The target is dUTP diphosphatase.

Target sequence: MKKKIEKKKVVKKTKKEETKFVLEVKKVSEGAFLPEYMFDTDVGLDLRAQETVSIHPLEQQTVKTGIAVKIPEGHVGLIRDRVGIVSKMGVHTAAGTFDSAYTGEVSVVLVNLGEGQIEIEKGMRIAQLVIIPVRRVSVKEVSNLSVTQRGEKSFGSTGFKERFEELNKLSKEIKSK

Starting binder sequence: MIDEALERLRRLYEAHGSDPEKRYVLDLAMNAMLNALRSAVLEGQSDREAAAALNLILDRAERHIARIAEEQRRRS

Backbone model:
């Protein structure tokens, strides 16, 4: 009896420490929907629209969720595509990130790359919020930076070049796994 | 496969980037592709899975560019 209780106590302590991260959520609109994982294997919490919005082809719209969140310390929130809306409606997310200091309303930026007008209805699942740990660093001023493969000559573009270089970086990360 | 999709995007900018209407479509597509790859990294997607997402975006962008080109011909 006592040995069984002690094993239970140890297990509880270990599991409690592994599940200590909490996403605090405040509804800022009546009838807002709490974010949730739909399946045990999901890496992201479903976000649902608080308002009905029409998005025309080639239009970008910011869609409110009616919730504000507090991202856990040491983490960021990332907005990403939800497969159903992407494949069936031709609507894609344009990225948004939230750090732990942000407590304003979560909004989702959607781009309609389909050929027809899309109605986002209140309650529709429009994107996912992924909570990601991030590393904090100390900042040290230096007079010179070490030479890298890219060097200091990778600047000079304010749009295409910089964004395209980011695409290439992400591609390399995917391939290295 | 991802590299092929990125090269496809580069060629579209080379061919159409000087046309403001077509450039706008490509800019929207690039923003969607950035987010798709960020998600792919986080999910641990394969090259094949990520490339499929990029090519879907590019297919849609190209259809809009084709429509714009047809409309421009009609205006002349």
């Amino acid at each position: 009896m006592k040995k069984k209780i002690e094993k239970k106590k140890v297990v509880k302590k270990t599991k409690k420490e592994e599940t200590k991260f909490v996403l605090e959520v405040k509804k800022v609109s009546e009838g807002a929907f709490l974010p949730e994982y739909m399946f045990d294997t999901d890496v992201g919490l479903d976000l649902r629209a608080q308002e009905t919005v029409s998005i025309h082809p080639l239009e970008q719209q910011t869609v409110k969720t009616g919730i504000a969140v507090k991202i856990p310390e040491g983490h960021v929130g990332l907005i990403r595509d939800r497969v159903g809306i992407v494949s069936k409606m031709g609507v894609h997310t344009a990225a948004g990130t939230f750090d732990s200091a942000y407590t304003g309303e979560v909004s989702v930026v959607l781009v309609n790359l389909g050929e027809g007008q899309i109605e986002i209805e209140k309650g529709m699942r429009i994107a996912q919020l992924v909570i990601i740990p991030v590393r904090r660093v100390s900042v040290k001023e230096v007079s010179n930076l070490s030479v890298t493969q890219r060097g200091e000559k990778s600047f000079g573009s304010t749009g295409f070049k910089e964004r395209f270089e980011e695409l290439n970086k992400l591609s390399k990360e995917i391939k290295s796994k | 496969m991802i590299d092929e999709a990125l090269e496809r995007l580069r060629r579209l900018y080379e061919a159409h980037g000087s046309d403001p209407e077509k450039r706008y479509v490509l800019d929207l597509a690039m923003n969607a592709m950035l987010n798709a790859l960020r998600s792919a990294v986080l999910e641990g997607q394969s090259d094949r899975e990520a490339a499929a997402a990029l090519n879907l975006i590019l297919d849609r962008a190209e259809r809009h560019i084709a429509r714009i080109a047809e409309e421009q011909r009609r205006r002349s």

The structures and binding effects described here, however believable, were computed and not measured.

## Trial 1: positions 35 and 64

Swapping the binder's Asn35His and His64Arg made it far less likely to bind, by the model. Asn35 had hydrogen-bonded to the target's Thr93 and Ile79 backbone, and His64 to the backbone of target Leu113 and Gly114. Larger side chains may not have reproduced those bonds, but the variant could not be placed reliably.

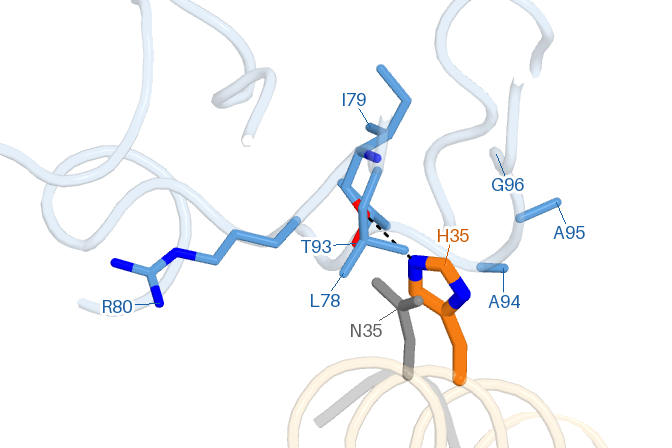
Asn35His near target Ile79 and Thr93, with the old side chain gray, the new one orange and target residues blue. In every panel, a dashed line is a polar contact in that particular model; the description keeps to bonds found in a majority of the models.

## Trial 2: positions 35 and 47

Asn35Arg with Asp47Ser was strongly disfavored by the calculation, and the binding arrangement was uncertain. Asp47 had only grazed the target, so suspicion fell on the long, positive arginine introduced near target Arg80, though neither swap was isolated.

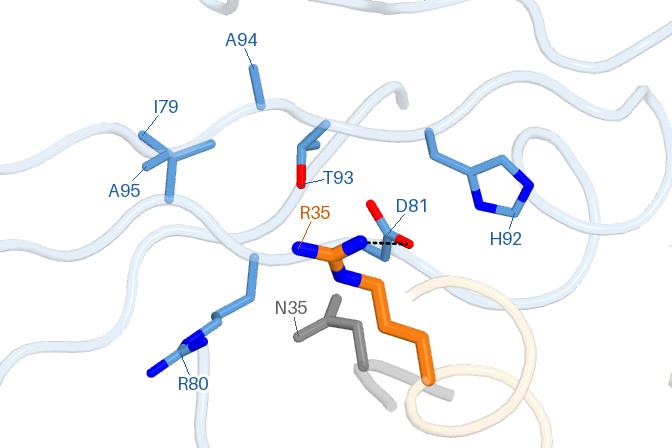
Asn35Arg beside target Ile79, Arg80 and Thr93.

## Trial 3: positions 13, 33 and 60

Tyr13Trp, Met33Glu and Arg60Lys together were predicted to impair binding severely. Tyr13 had rested on target Phe160, and Met33 had brushed target Leu167. Arg60 had hydrogen-bonded to the target's His92 and the backbone of Val86 and Ser87. Lysine keeps the charge but lacks arginine's broad fan of donors, a possible cause that no dependable structure could confirm.

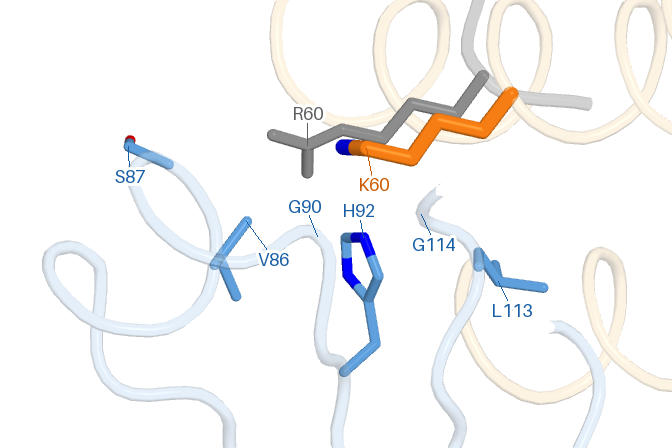
Arg60Lys near target Val86, Ser87 and His92.

## Trial 4: positions 3, 47 and 60

Asp3Arg, Asp47Asn and Arg60His underperformed in silico. Asp3 had bonded to target Ser171 and paired with target Lys175, which arginine would tend to repel. Histidine was also probably too short for Arg60's bonds. With the complex poorly defined, both explanations remained guesses.

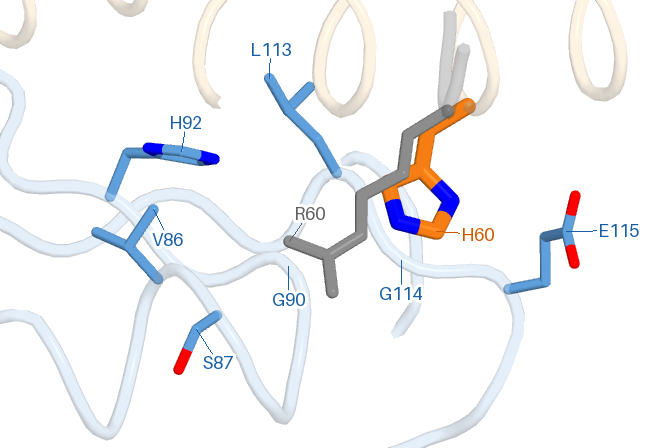
Arg60His near target Val86, Ser87 and His92.

## Trial 5: positions 30 and 39

For Met30Glu with Ser39Asn, the predicted effect was positive, and the pair became the running best. Met30 had lain against target Phe160 and Arg163, whereas Glu30 found no consistent partner. Asn39 touched target Arg80 as serine had, and binder Asn31 lost its bond to target Arg163. These contacts did not explain the gain.

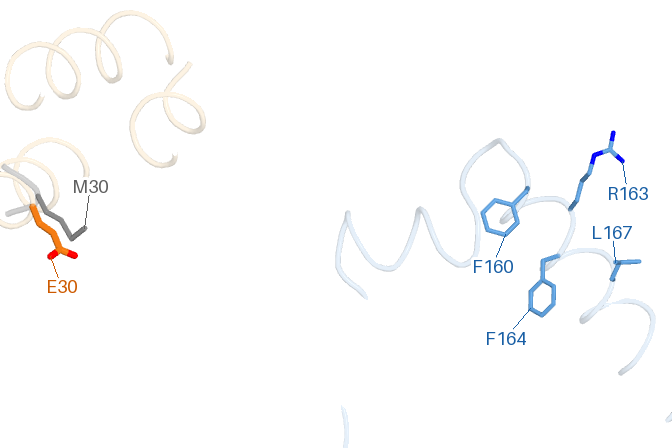
Met30Glu beside target Phe160, Arg163 and Phe164.

## Trial 6: position 28

Leu28Ile was disfavored by the calculation relative to the new running best. Leucine had touched target Leu58 and Val111, while isoleucine touched Val111 and Leu113. Binder Tyr24 also stopped resting on Leu58, and Asn35 lost its bonds to the target's Ile79 and Thr93. The cost may have come from this wider shift more than from isoleucine itself.

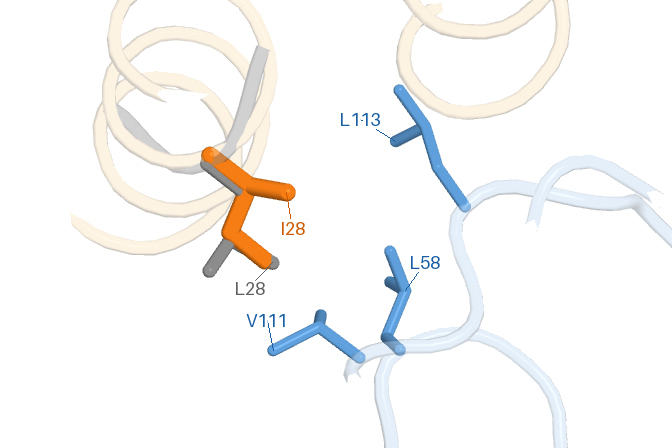
Leu28Ile among target Leu58, Val111 and Leu113, with the old binder overlaid on the new pose.

## Trial 7: positions 24 and 43

With Tyr24Phe and Glu43Leu, the binder was less likely to bind, by the model. Lacking the hydroxyl, Phe24 lost the bond to the target's Leu58 backbone and hardly reached that residue. Leu43 met target Val43 and Arg80 but gave up glutamate's salt bridge to Arg80. Either polar loss could have been responsible.

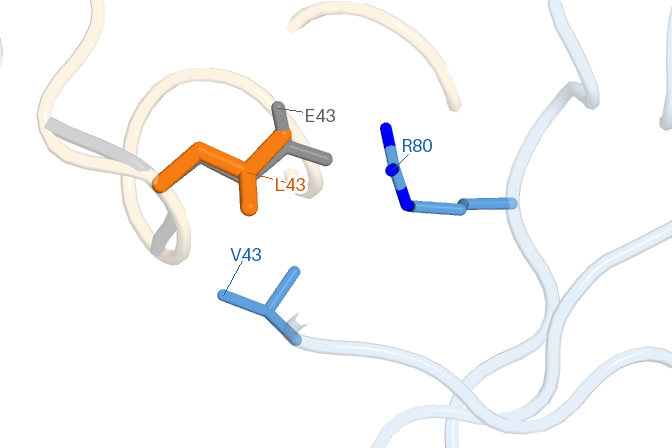
Glu43Leu beside target Val43 and Arg80, with the old binder overlaid on the new pose.

## Trial 8: positions 42, 60 and 68

Leu42Val, Arg60His and Ile68Val had a strongly negative predicted effect and gave no trustworthy complex. Ile68 had no regular target partner, but Leu42 had nestled against target Leu78 and Ile132, and Arg60 had bonded to the target's His92 and Val86 backbone. Shortening either could have mattered.

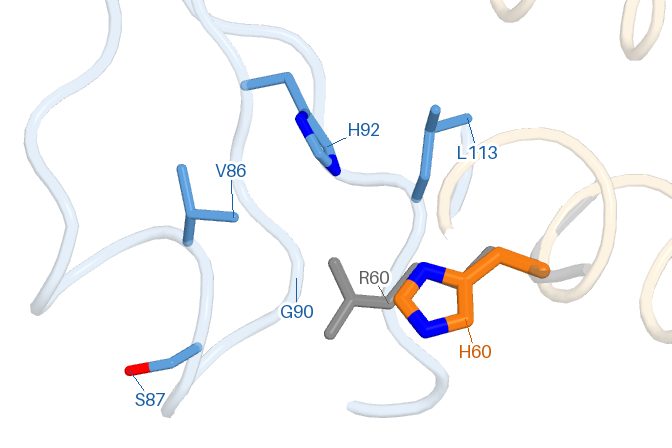
Arg60His near target Val86 and His92, with the variant overlaid on the earlier design's pose.

## Trial 9: position 38

Arg38Glu outperformed the running best in silico and joined Glu30 and Asn39 in the design. Arg38 had by then only skimmed target residues 95 to 97. Glutamate formed a salt bridge with target Arg80 and touched Leu170, while binder Asn39 gained a bond to the target's Asp81 backbone. The new charge pair apparently outweighed both the like charge of nearby target Glu166 and Asn35's loss of several contacts.

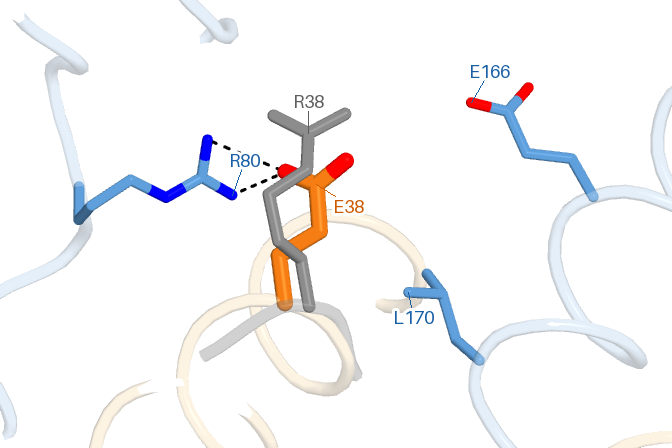
Arg38Glu among target Arg80, Glu166 and Leu170, with the old binder overlaid on the new pose.

## Trial 10: position 28

Leu28Ile, now alongside Glu38, left predicted binding about unchanged and was not kept. Both side chains touched target Leu58, Val111 and Leu113, and binder Arg60 and His64 gained contact with Leu113. The contrast with trial 6 suggested that isoleucine's effect depended on how the rest of the binder sat.

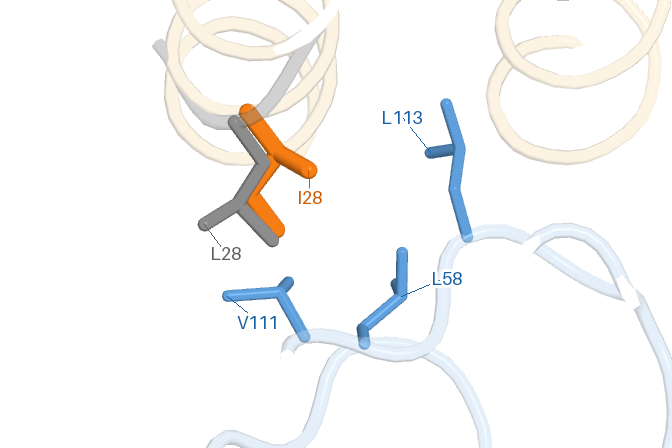
Leu28Ile against target Leu58, Val111 and Leu113.

## Trial 11: position 28

Leu28Met was predicted to impair binding. Methionine reached the same target residues, Leu58, Val111 and Leu113, so the contacts offered no explanation. Its more flexible chain may have cost more to immobilize.

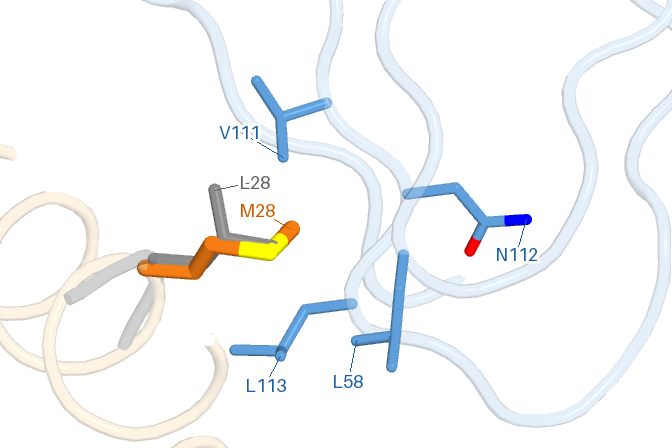
Leu28Met against target Leu58, Val111 and Leu113.

## Trial 12: position 35

The predicted effect of Asn35Asp was negative. Asparagine had bonded to the target's Thr93 backbone. Aspartate instead made a salt bridge with target Arg80, but sat close to the equally negative target Asp81. Repulsion and the loss of the amide donor probably outweighed the bridge.

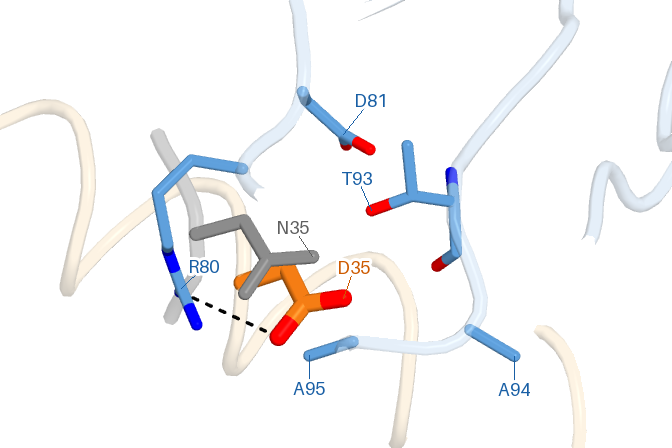
Asn35Asp near target Arg80, Asp81 and Thr93.

## Trial 13: positions 13, 28 and 60

Tyr13Leu, Leu28Phe and Arg60Met underperformed badly in silico, with no reliable placement. Leucine removed the ring that had met target Phe160, and phenylalanine added bulk by target Val111. Methionine could not donate Arg60's bonds to the target's Val86 and Ser87 backbone. The three effects could not be separated.

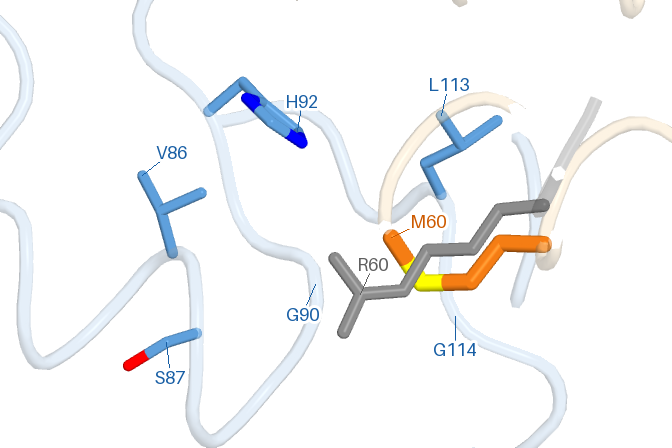
Arg60Met near target Val86, Ser87 and Gly90.

## Trial 14: positions 28, 42 and 43

Leu28Ile, Leu42Trp and Glu43Gln were favored by the calculation, and all entered the running best. Trp42 kept leucine's contacts with target Arg80 and Val130 and added target Val43. Binder position 43 was peripheral before and after, and Ile28 let go of target Leu58. Elsewhere, Tyr13 gained a bond to target Arg163, and Asn35 moved its backbone bond from target Thr93 to Asp81. Since Leu28Ile alone had been neutral on this background, the broad tryptophan ring was a plausible contributor, though never tested singly.

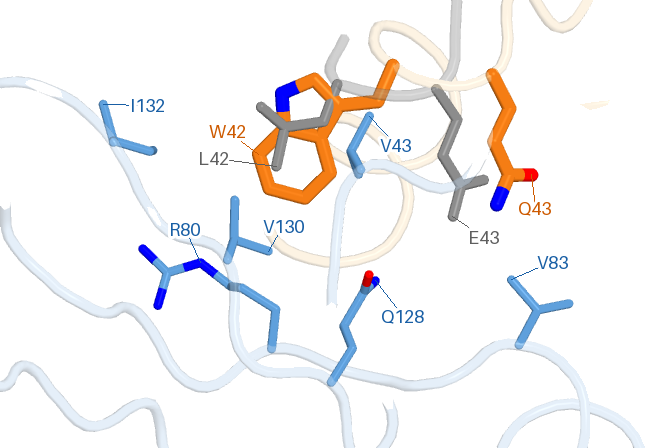
Leu42Trp and Glu43Gln near target Val43, Arg80, Val83 and Val130.

## Trial 15: positions 34 and 64

Leu34Phe with His64Arg was predicted to impair binding greatly, leaving the pose uncertain. Leu34 had fitted against target Glu166 and Leu167. His64 had lain among target Leu58, Leu113 and Glu115, bonding to the Leu113 and Gly114 backbone. Either replacement may have been too large.

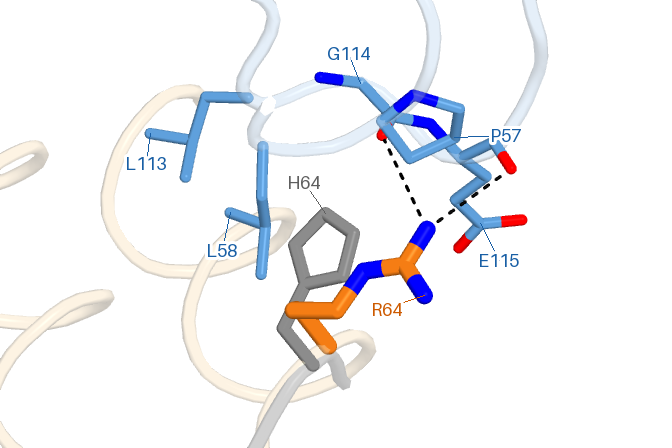
His64Arg near target Leu58, Leu113, Gly114 and Glu115.

## Trial 16: position 13

Tyr13Pro made little difference in silico and was not adopted. Proline still touched target Phe160 but lost tyrosine's contacts with Arg163 and Phe164, including the hydrogen bond. Those interactions seemed dispensable, although proline generally strains a helix.

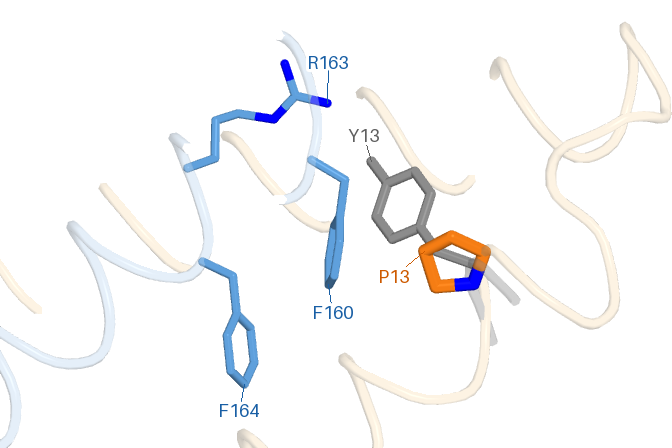
Tyr13Pro beside target Phe160, Arg163 and Phe164.

## Trial 17: positions 41 and 60

Val41Lys with Arg60Ala made the binder much less likely to bind, by the model. Lys41 formed a salt bridge with target Glu173 but lost valine's contacts with Ile174 and Lys177. Ala60 still touched target Leu113 but made no bonds to the Val86 and Ser87 backbone. Binder Tyr13 and Asp27 also released target Arg163. One new charge pair apparently could not repay these losses.

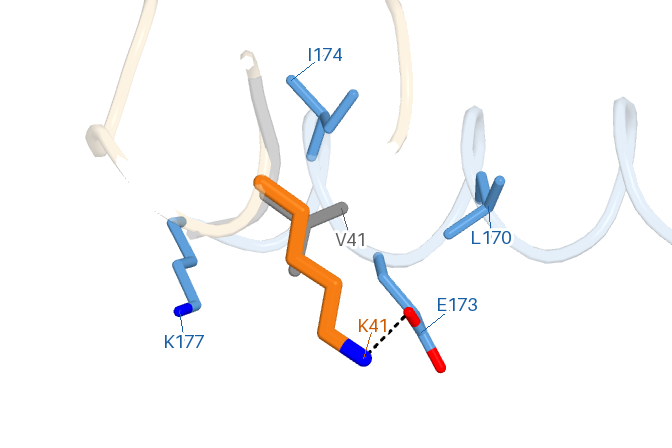
Val41Lys near target Glu173, Ile174 and Lys177.

## What the predictions favor

The overall best came from trial 14 and carried Leu28Ile, Met30Glu, Arg38Glu, Ser39Asn, Leu42Trp and Glu43Gln. It was far more likely to bind than the start, by the model, and its interface was confidently predicted.

Final binder sequence: MIDEALERLRRLYEAHGSDPEKRYVLDIAENAMLNALENAVWQGQSDREAAAALNLILDRAERHIARIAEEQRRRS

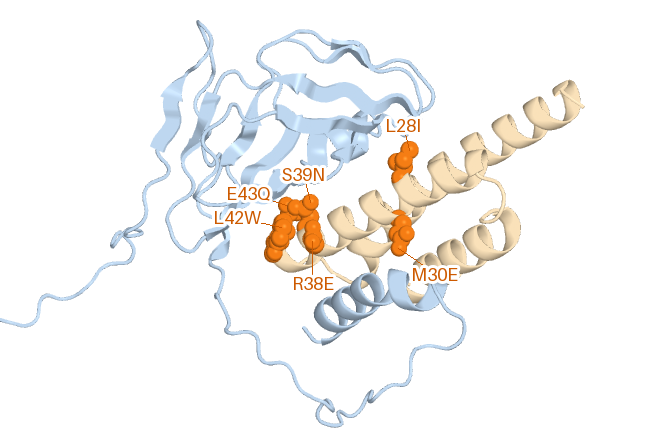
The final complex, with the target pale blue, the binder pale orange and the changed side chains as orange spheres.

The predictions favor hydrophobic side chains along the target helix spanning Phe160 to Ile174, supplied by binder positions 2, 6, 9, 34, 37 and 41. Leucine or isoleucine at 28 suits target Val111 and Leu113, and the best design covers target Val43, Arg80 and Val130 with Trp42.

Among charges, the clearest preference is for Glu38 facing target Arg80. In the final model, the binder's Asp27 and Glu30 also pair with target Arg163, Asp3 with Lys175, and Arg63 with Glu115.

The target's exposed backbone appears to want well-placed hydrogen-bonding groups: binder Asn35 and Asn39 at Asp81, Tyr24 at Leu58, Arg60 at Val86 and Ser87, and His64 at Leu113 and Gly114. Every variant replacing Arg60 or His64 fared worse, though always with other swaps present. The predictions argue against aspartate at 35, methionine at 28, and giving up existing contacts merely to add a salt bridge.